The target is a bacterial adenylate kinase.

Target sequence: MIYVISGTSRSGKTMMANKILEEKKIPYMSLDWLVMGFTNGIPEYGIHDKLFPDEIAKKFWSFLKGMCENMIWTDKDYVLEGEAVLPELISELTEKYPDRIRVCFVGYTDIDIEKKVEDVKRYSTGENDWLSNKNDEYISNHITNMVEHSKMIMKDCKDYNLKYFDTSKDFIPTLNRAIDYLFECQD

Starting binder sequence: MSLGNAVYQAIKFVSQSDKLSKEQKKFNIKLLMKILLWMLKNGDPEDRPIIAELYKKAEELLKSV

The predicted pose of the binder on its target:
């Protein structure tokens, strides 16, 4: 089974992936590592880590689709986590391989922007956290754009019958419900 | 330029991470190396020599983790 966790940046995707690794012993791969591979290894392909996630996802799709189609035949469980996935595109795989690929999206659509700005600054993951090193106005505008992107992803998930989890209010309980969804038995 | 080089650069990125455990690095490098093997079998025959070289380089990186 391939388990795909996608959605907006800072929505808890990596926390979910680490929890699944710890509790279920299922390893994960970050799609960001592959995006960096394209950025550094074949830049003329047109994938760059500074592009908007939807642009990356469109350009990355043919590779991601081919990779997933080869992985589903190994009879091993894998988690793929990252932003570079579009509901419209990944729904092709979930429809074609409903017993081998399971997908959810996580995001936030109704949050206190000022509180989120403080949380980005307070809970920085170090010097590689590019956003926490910006001024408050920059951080606020970026978070606002991420909220709008989350709303678009939520709508697209509804349109393509994919599961979306909104972490705006109950962050940890919502991530736990998303994990339960990924591993629930389908009758 | 070969798509294999994208996969090899992802392997390098994983190998150089300061956020992954040694076991997570080994797992992901091995998985990415399987992608290189899939490219050898199903990819452009003209790319086979460079993908084989990249696979050998990836084996060396795996030993150093």
């Amino acid at each position: 089974m391939i388990y795909v966790i996608s959605g907006t940046s800072r929505s808890g995707k990596t926390m979910m992936a680490n929890k699944i690794l710890e509790e279920k012993k299922i390893p994960y791969m970050s799609l960001d590592w592959l995006v960096m591979g394209f950025t550094n290894g074949i830049p003329e392909y047109g994938i760059h880590d500074k592009l908007f996630p939807d642009e990356i996802a469109k350009k990355f799709w043919s590779f991601l689709k081919g990779m997933c189609e080869n992985m589903i035949w190994t009879d091993k469980d894998y988690v793929l986590e990252g932003e570079a996935v579009l509901p419209e595109l990944i729904s092709e795989l979930t429809e074609k391989y409903p017993d081998r690929i399971r997908v959810c999206f996580v995001g936030y659509t109704d949050i206190d922007i000022e509180k989120k700005v403080e949380d980005v600054k307070r809970y920085s993951t170090g010097e590689n956290d590019w956003l926490s090193n910006k001024n408050d106005e920059y951080i606020s505008n970026h978070i606002t754009n991420m909220v709008e992107h989350s709303k678009m992803i939520m709508k697209d998930c509804k349109d393509y019958n994919l599961k979306y989890f909104d972490t705006s209010k109950d962050f940890i309980p919502t991530l736990n419900r998303a994990i339960d969804y990924l591993f629930e038995c389908q009758d | 330029m070969s798509l294999g080089n994208a996969v090899y650069q992802a392997i390098k990125f994983v190998s150089q991470s300061d956020k992954l455990s040694k076991e997570q690095k080994k797992f992901n490098i091995k998985l990415l190396m399987k992608i290189l093997l899939w490219m050898l079998k199903n990819g452009d025959p003209e790319d086979r020599p460079i993908i084989a070289e990249l696979y050998k380089k990836a084996e060396e990186l795996l030993k150093s983790v």

All structures and outcomes here are computed predictions, and none has been checked by experiment.

## Design 1: V14D, N28W

In the starting minibinder, our first template, Val14 and Asn28 both rest on the target's Trp33, and Asn28 hydrogen-bonds to the backbone of target Tyr28. These mutations are predicted to hurt binding badly. No reliable bound structure emerges, perhaps because Asp puts a charge against an aromatic ring while Trp replaces a small polar group with bulk.

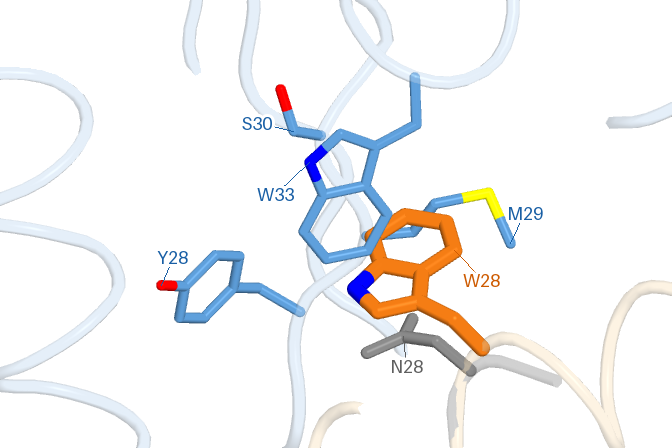
N28W overlaid on the template's pose near target Tyr28, Met29 and Trp33, with the old side chain gray, the new one orange and target residues blue. In every panel, a dashed line is a polar contact in that particular model; the text counts only contacts that most of the models share.

## Design 2: Q24E, K34M

Binder Gln24 touches target Leu21, while Lys34 only grazes target Tyr78. The variant's predicted grip is far looser. Its placement is uncertain, and a charge beside nonpolar Leu21 is one possible cause.

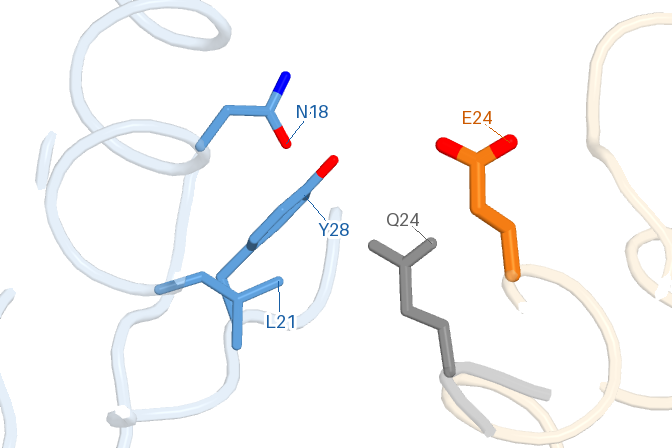
Q24E with target Asn18, Leu21 and Tyr28.

## Design 3: F13Y, K30E, L31F

Binder Phe13 lies on target Trp33 and Met36, Leu31 meets target Met29 and Tyr78, and Lys30 has no lasting contact. The modelled complex appears more stable, so this becomes the template.

Tyr13 keeps the same partners, Glu30 stays uninvolved, and Phe31 adds target Met71. An aromatic ring plausibly fits well among flexible methionines, though no mutation is tested alone.

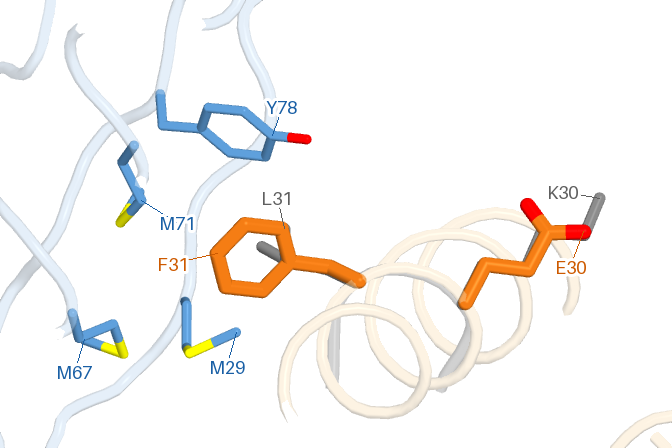
L31F and K30E with target Met29, Met67, Met71 and Tyr78.

## Design 4: S2A, A6F, L20V

Binder Ser2 brushes target Ile42, Ala6 sits against target Phe38, and loop residue Leu20 touches target Trp33. For predicted binding, this is a large step backward. The model cannot place the binder convincingly; Phe may simply be too big for Ala6's space.

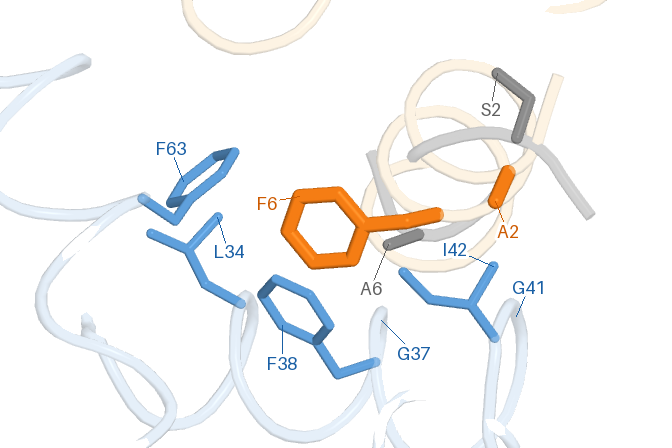
A6F and S2A with target Gly37, Phe38, Gly41 and Ile42.

## Design 5: N5L, Y13T, N28R

Binder Asn5 and Asn28 hydrogen-bond to the target backbone at Gly41 and Tyr28 respectively, and Tyr13 covers target Trp33 and Met36. Swapping in these residues is expected to leave a much weaker binder. No dependable pose results, possibly because both backbone anchors and an aromatic contact are disturbed together.

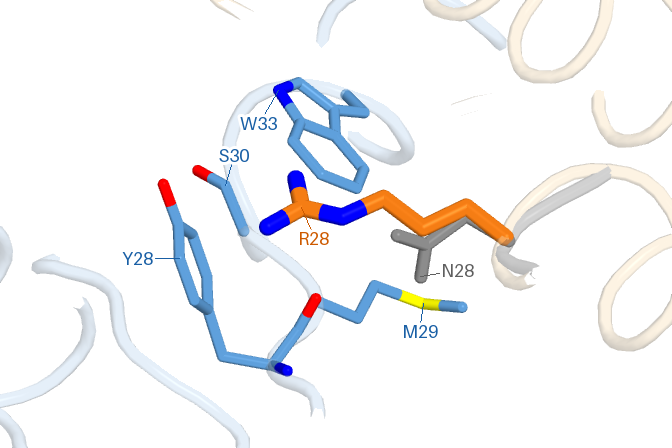
N28R overlaid on the template's pose near target Tyr28, Met29 and Trp33.

## Design 6: A10I, I35F

Binder Ala10 contacts target Leu34, and Ile35 contacts target Met67. The pair sharply hurts predicted binding. The binding mode is unresolved, but both side chains grow, so crowding is plausible.

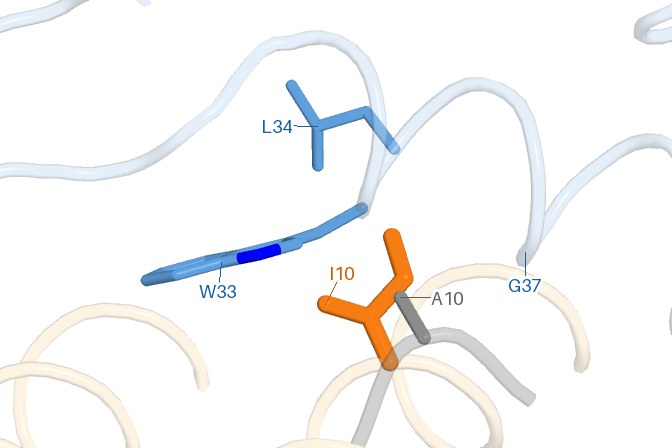
A10I with target Trp33, Leu34 and Gly37.

## Design 7: M1F, L3I, A6L

Binder Met1 touches target Ile42 and Glu44, Leu3 meets target Phe38 and Tyr45, and Ala6 shares that Phe38. The computed grip is much looser. There is no trustworthy complex to inspect, though enlarging position 6 is a feature shared with design 4.

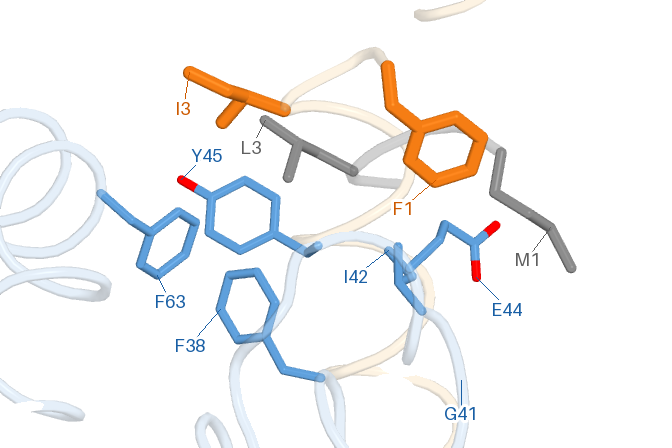
L3I and M1F with target Phe38, Ile42, Glu44 and Tyr45.

## Design 8: L3Q, A6F, A10R

Binder Leu3, Ala6 and Ala10 run along one face of the first helix, against target Phe38, Tyr45 and Leu34. With these mutations, the predicted complex appears far less stable. It has no clear pose, and the likely trouble is adding polarity and bulk to a snug, greasy surface.

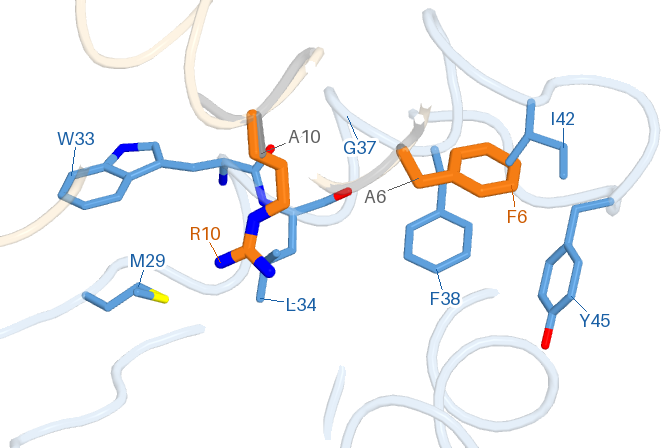
A6F and A10R overlaid on the template's pose near target Trp33, Leu34 and Phe38.

## Design 9: L3F, I35F

Binder Leu3 leans on target Phe38 and Tyr45, and Ile35 on target Met67. In predicted binding, this falls far behind the template. As in design 6, which also carries I35F, no convincing pose forms. The rings may not fit, despite their hydrophobic surroundings.

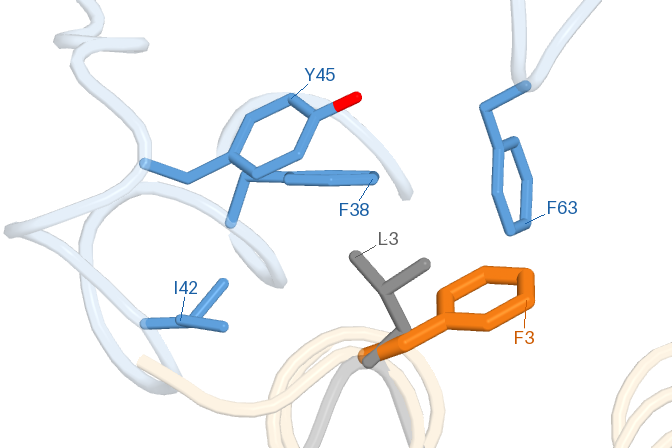
L3F overlaid on the template's pose near target Phe38, Tyr45 and Phe63.

## Design 10: V14I, L20I, K34E

Binder Val14 and Leu20 both touch target Trp33, while Lys34 sits near the like charge of target Lys76. These swaps are predicted to make a stronger binder, and all three enter the template.

Both isoleucines stay on Trp33, and Glu34 forms a salt bridge with Lys76. Binder Gln24 also gains packing and a backbone hydrogen bond with target Tyr28, and Asn28 reaches target Met29. Turning repulsion into attraction is an appealing explanation, but the isoleucines may contribute too.

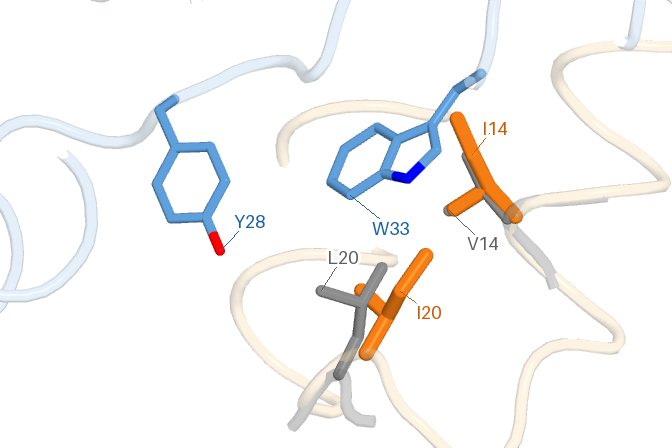
L20I and V14I with target Tyr28 and Trp33.

## Design 11: L3K, N28L, E46D

Binder Leu3 contacts target Phe38 and Tyr45. Asn28 bonds to the target's Tyr28 backbone beside Met29 and Trp33, while Glu46, in the third helix, has no regular partner. The mutations are predicted to damage binding severely.

Lys3 hydrogen-bonds to Tyr45 but leaves Phe38, Leu28 keeps the packing but cannot make the backbone bond, and Asp46 stays uninvolved. Binder Tyr13 and Gln24 lose packing too. The chemistry looks mismatched in both directions: charge on a greasy patch, and grease at a polar anchor.

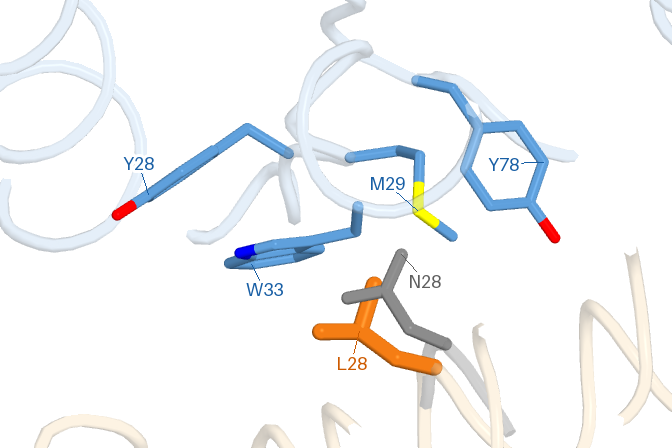
N28L with target Tyr28, Met29, Trp33 and Tyr78.

## Design 12: M1L, Q24E, F31M

Binder Met1 touches target Ile42 and Glu44, and Gln24 engages target Leu21 and Tyr28. Phe31 nestles among target Met29, Met67, Met71 and Tyr78. The modelled grip is far looser.

Leu1 disengages, Met31 loses Met67, Glu24 hardly reaches Tyr28, and binder Leu3 slips off target Tyr45. Glu lacks Gln's amide hydrogens, which probably explains its lost backbone bond.

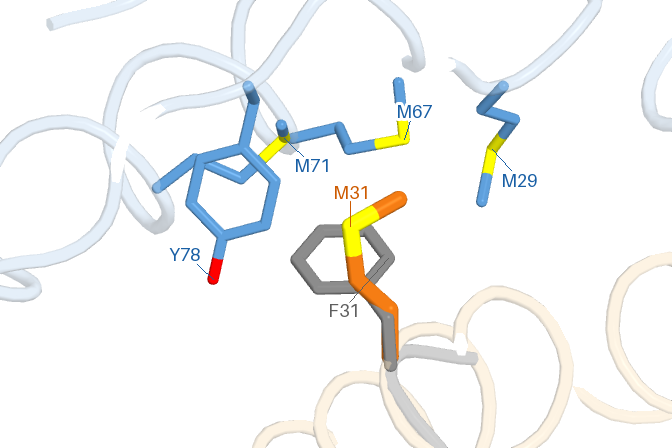
F31M with target Met29, Met67, Met71 and Tyr78.

## Design 13: A10L, F31V

Binder Ala10 rests on target Leu34, and Phe31 occupies the target's methionine cluster. Carrying these mutations, the computed complex appears much less stable.

Leu10 adds target Trp33, but Val31 loses Met29 and Met67, and binder Leu3 again leaves target Tyr45. Val probably underfills its site, while Leu10 may nudge the first helix aside.

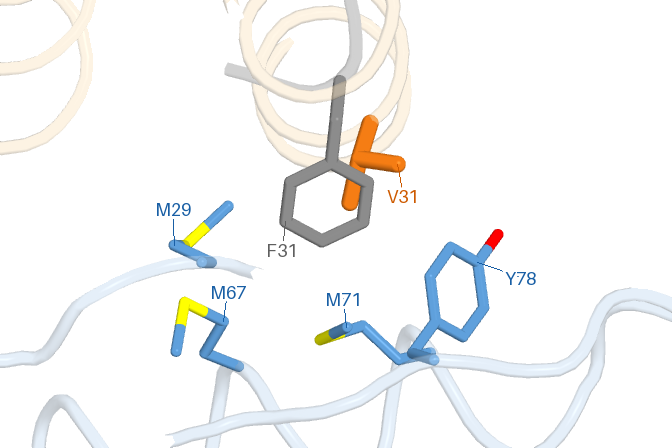
F31V with target Met29, Met67, Met71 and Tyr78.

## Design 14: I14L, I20K

Binder Ile14 and Ile20 both lie against target Trp33. For predicted binding, the pair is a major setback.

Both replacements still touch Trp33, and binder Glu34 gains a hydrogen bond to target Tyr78. However, Gln24 loses target Leu21 and its backbone bond, and Phe31 loses target Met67. Altered shape or charge around Trp33 may shift the second helix.

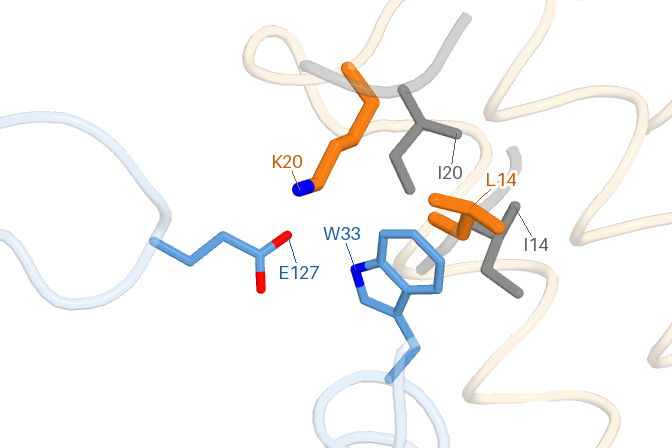
I20K and I14L with target Trp33 and Glu127.

## Design 15: L3T, A6L, L32M

Binder Leu3 touches target Phe38 and Tyr45, Ala6 touches the same Phe38, and Leu32 meets target Met29. These swaps are expected to weaken binding greatly. The pose is undetermined, as in every design that enlarges Ala6, suggesting little spare room there.

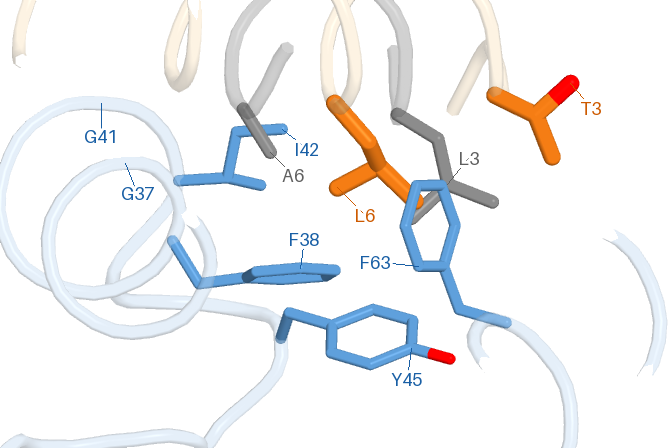
A6L and L3T with target Gly37, Phe38, Gly41 and Tyr45.

## Design 16: L3I, F27T

Binder Leu3 contacts target Phe38 and Tyr45, and Phe27 contacts target Pro27 and Tyr78. The mutations help predicted binding and are carried into the template.

Ile3 adds target Phe63. Thr27 keeps Pro27 but releases Tyr78, which binder Asn28 now reaches, while Phe31 gains target Lys76. A smaller residue at 27 may let its neighbours settle closer. L3I also appears in design 7, so that loss more likely comes from the accompanying mutations.

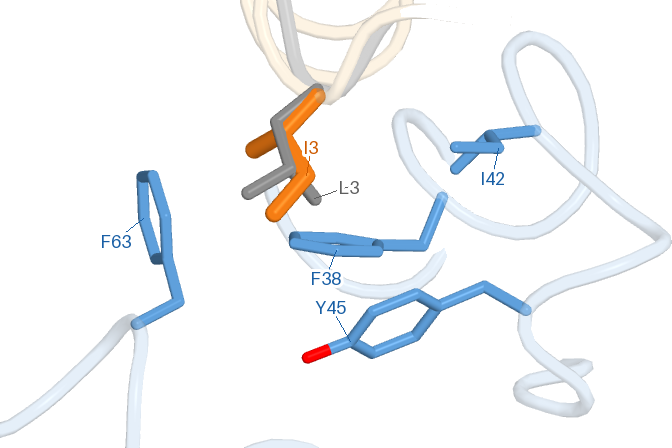
L3I with target Phe38, Ile42, Tyr45 and Phe63.

## Design 17: M1Y, T27W

Binder Met1 touches target Ile42 and hydrogen-bonds through its backbone to target Glu44, while Thr27 sits on target Pro27. The predicted grip is much looser.

Tyr1 makes no lasting contact. Trp27 retains Pro27, but binder Asn28 loses its packing and hydrogen bond with target Tyr78, and Phe31 loses target Lys76. This fits the idea that bulk at 27 obstructs its neighbours, though losing Met1 could also matter.

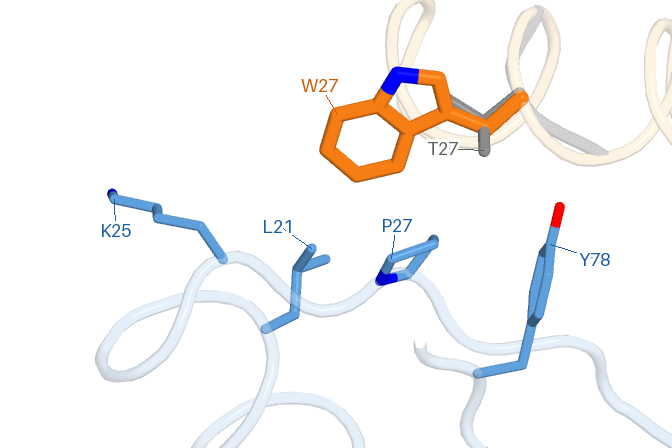
T27W with target Leu21, Lys25, Pro27 and Tyr78.

## Design 18: I3L, Y13F

Binder Ile3 meets target Phe38, Tyr45 and Phe63, and Tyr13 covers target Trp33 and Met36. The modelled complex appears about as stable as the template, which stays unchanged.

Leu3 gives up Phe63, and Phe13 keeps both partners. Unless the effects cancel, neither that extra contact nor the hydroxyl matters much, which hints that F27T drives the gain in design 16.

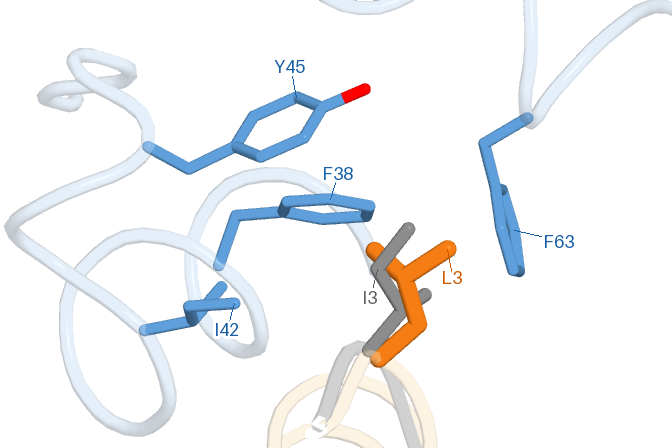
I3L with target Phe38, Ile42, Tyr45 and Phe63.

## What this target wants

The best binder is design 16, carrying L3I, F13Y, V14I, L20I, F27T, K30E, L31F and K34E. It has a confidently modelled interface and is predicted to bind far better than the starting sequence.

Final binder sequence: MSIGNAVYQAIKYISQSDKISKEQKKTNIEFLMEILLWMLKNGDPEDRPIIAELYKKAEELLKSV

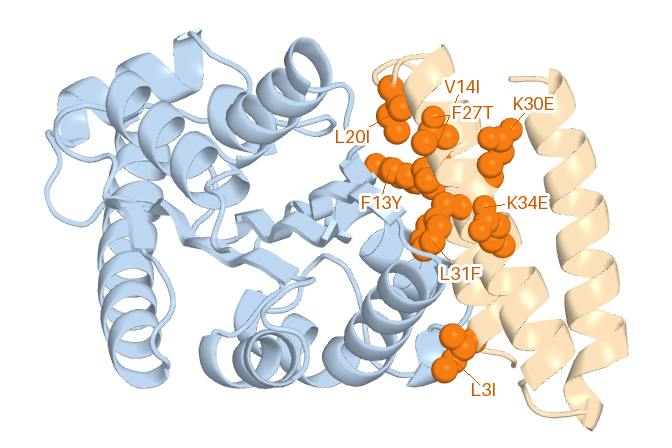
The final complex, with the target pale blue, the binder pale orange and the mutated side chains as orange spheres.

Since mutations come in groups, individual preferences are inferences. Along the binder's first helix, the predictions favor Ile or Leu at 3 against target Phe38 and Tyr45, and small Ala at 6 and 10 against target Phe38 and Leu34. Around target Trp33, they favor Tyr or Phe at 13 and Ile at 14 and 20.

On the second helix, they favor compact Thr at 27, Phe at 31 among the target's methionines, and Glu at 34 opposite target Lys76. They also support keeping Met1, Ile35, and the amides of Asn5, Gln24 and Asn28, which hydrogen-bond to the target backbone at Gly41 and Tyr28.

The predictions argue against enlarging binder positions 6, 10 or 35, placing Trp at 27, shrinking 31, replacing those amides, or putting charges against the target's hydrophobic patches.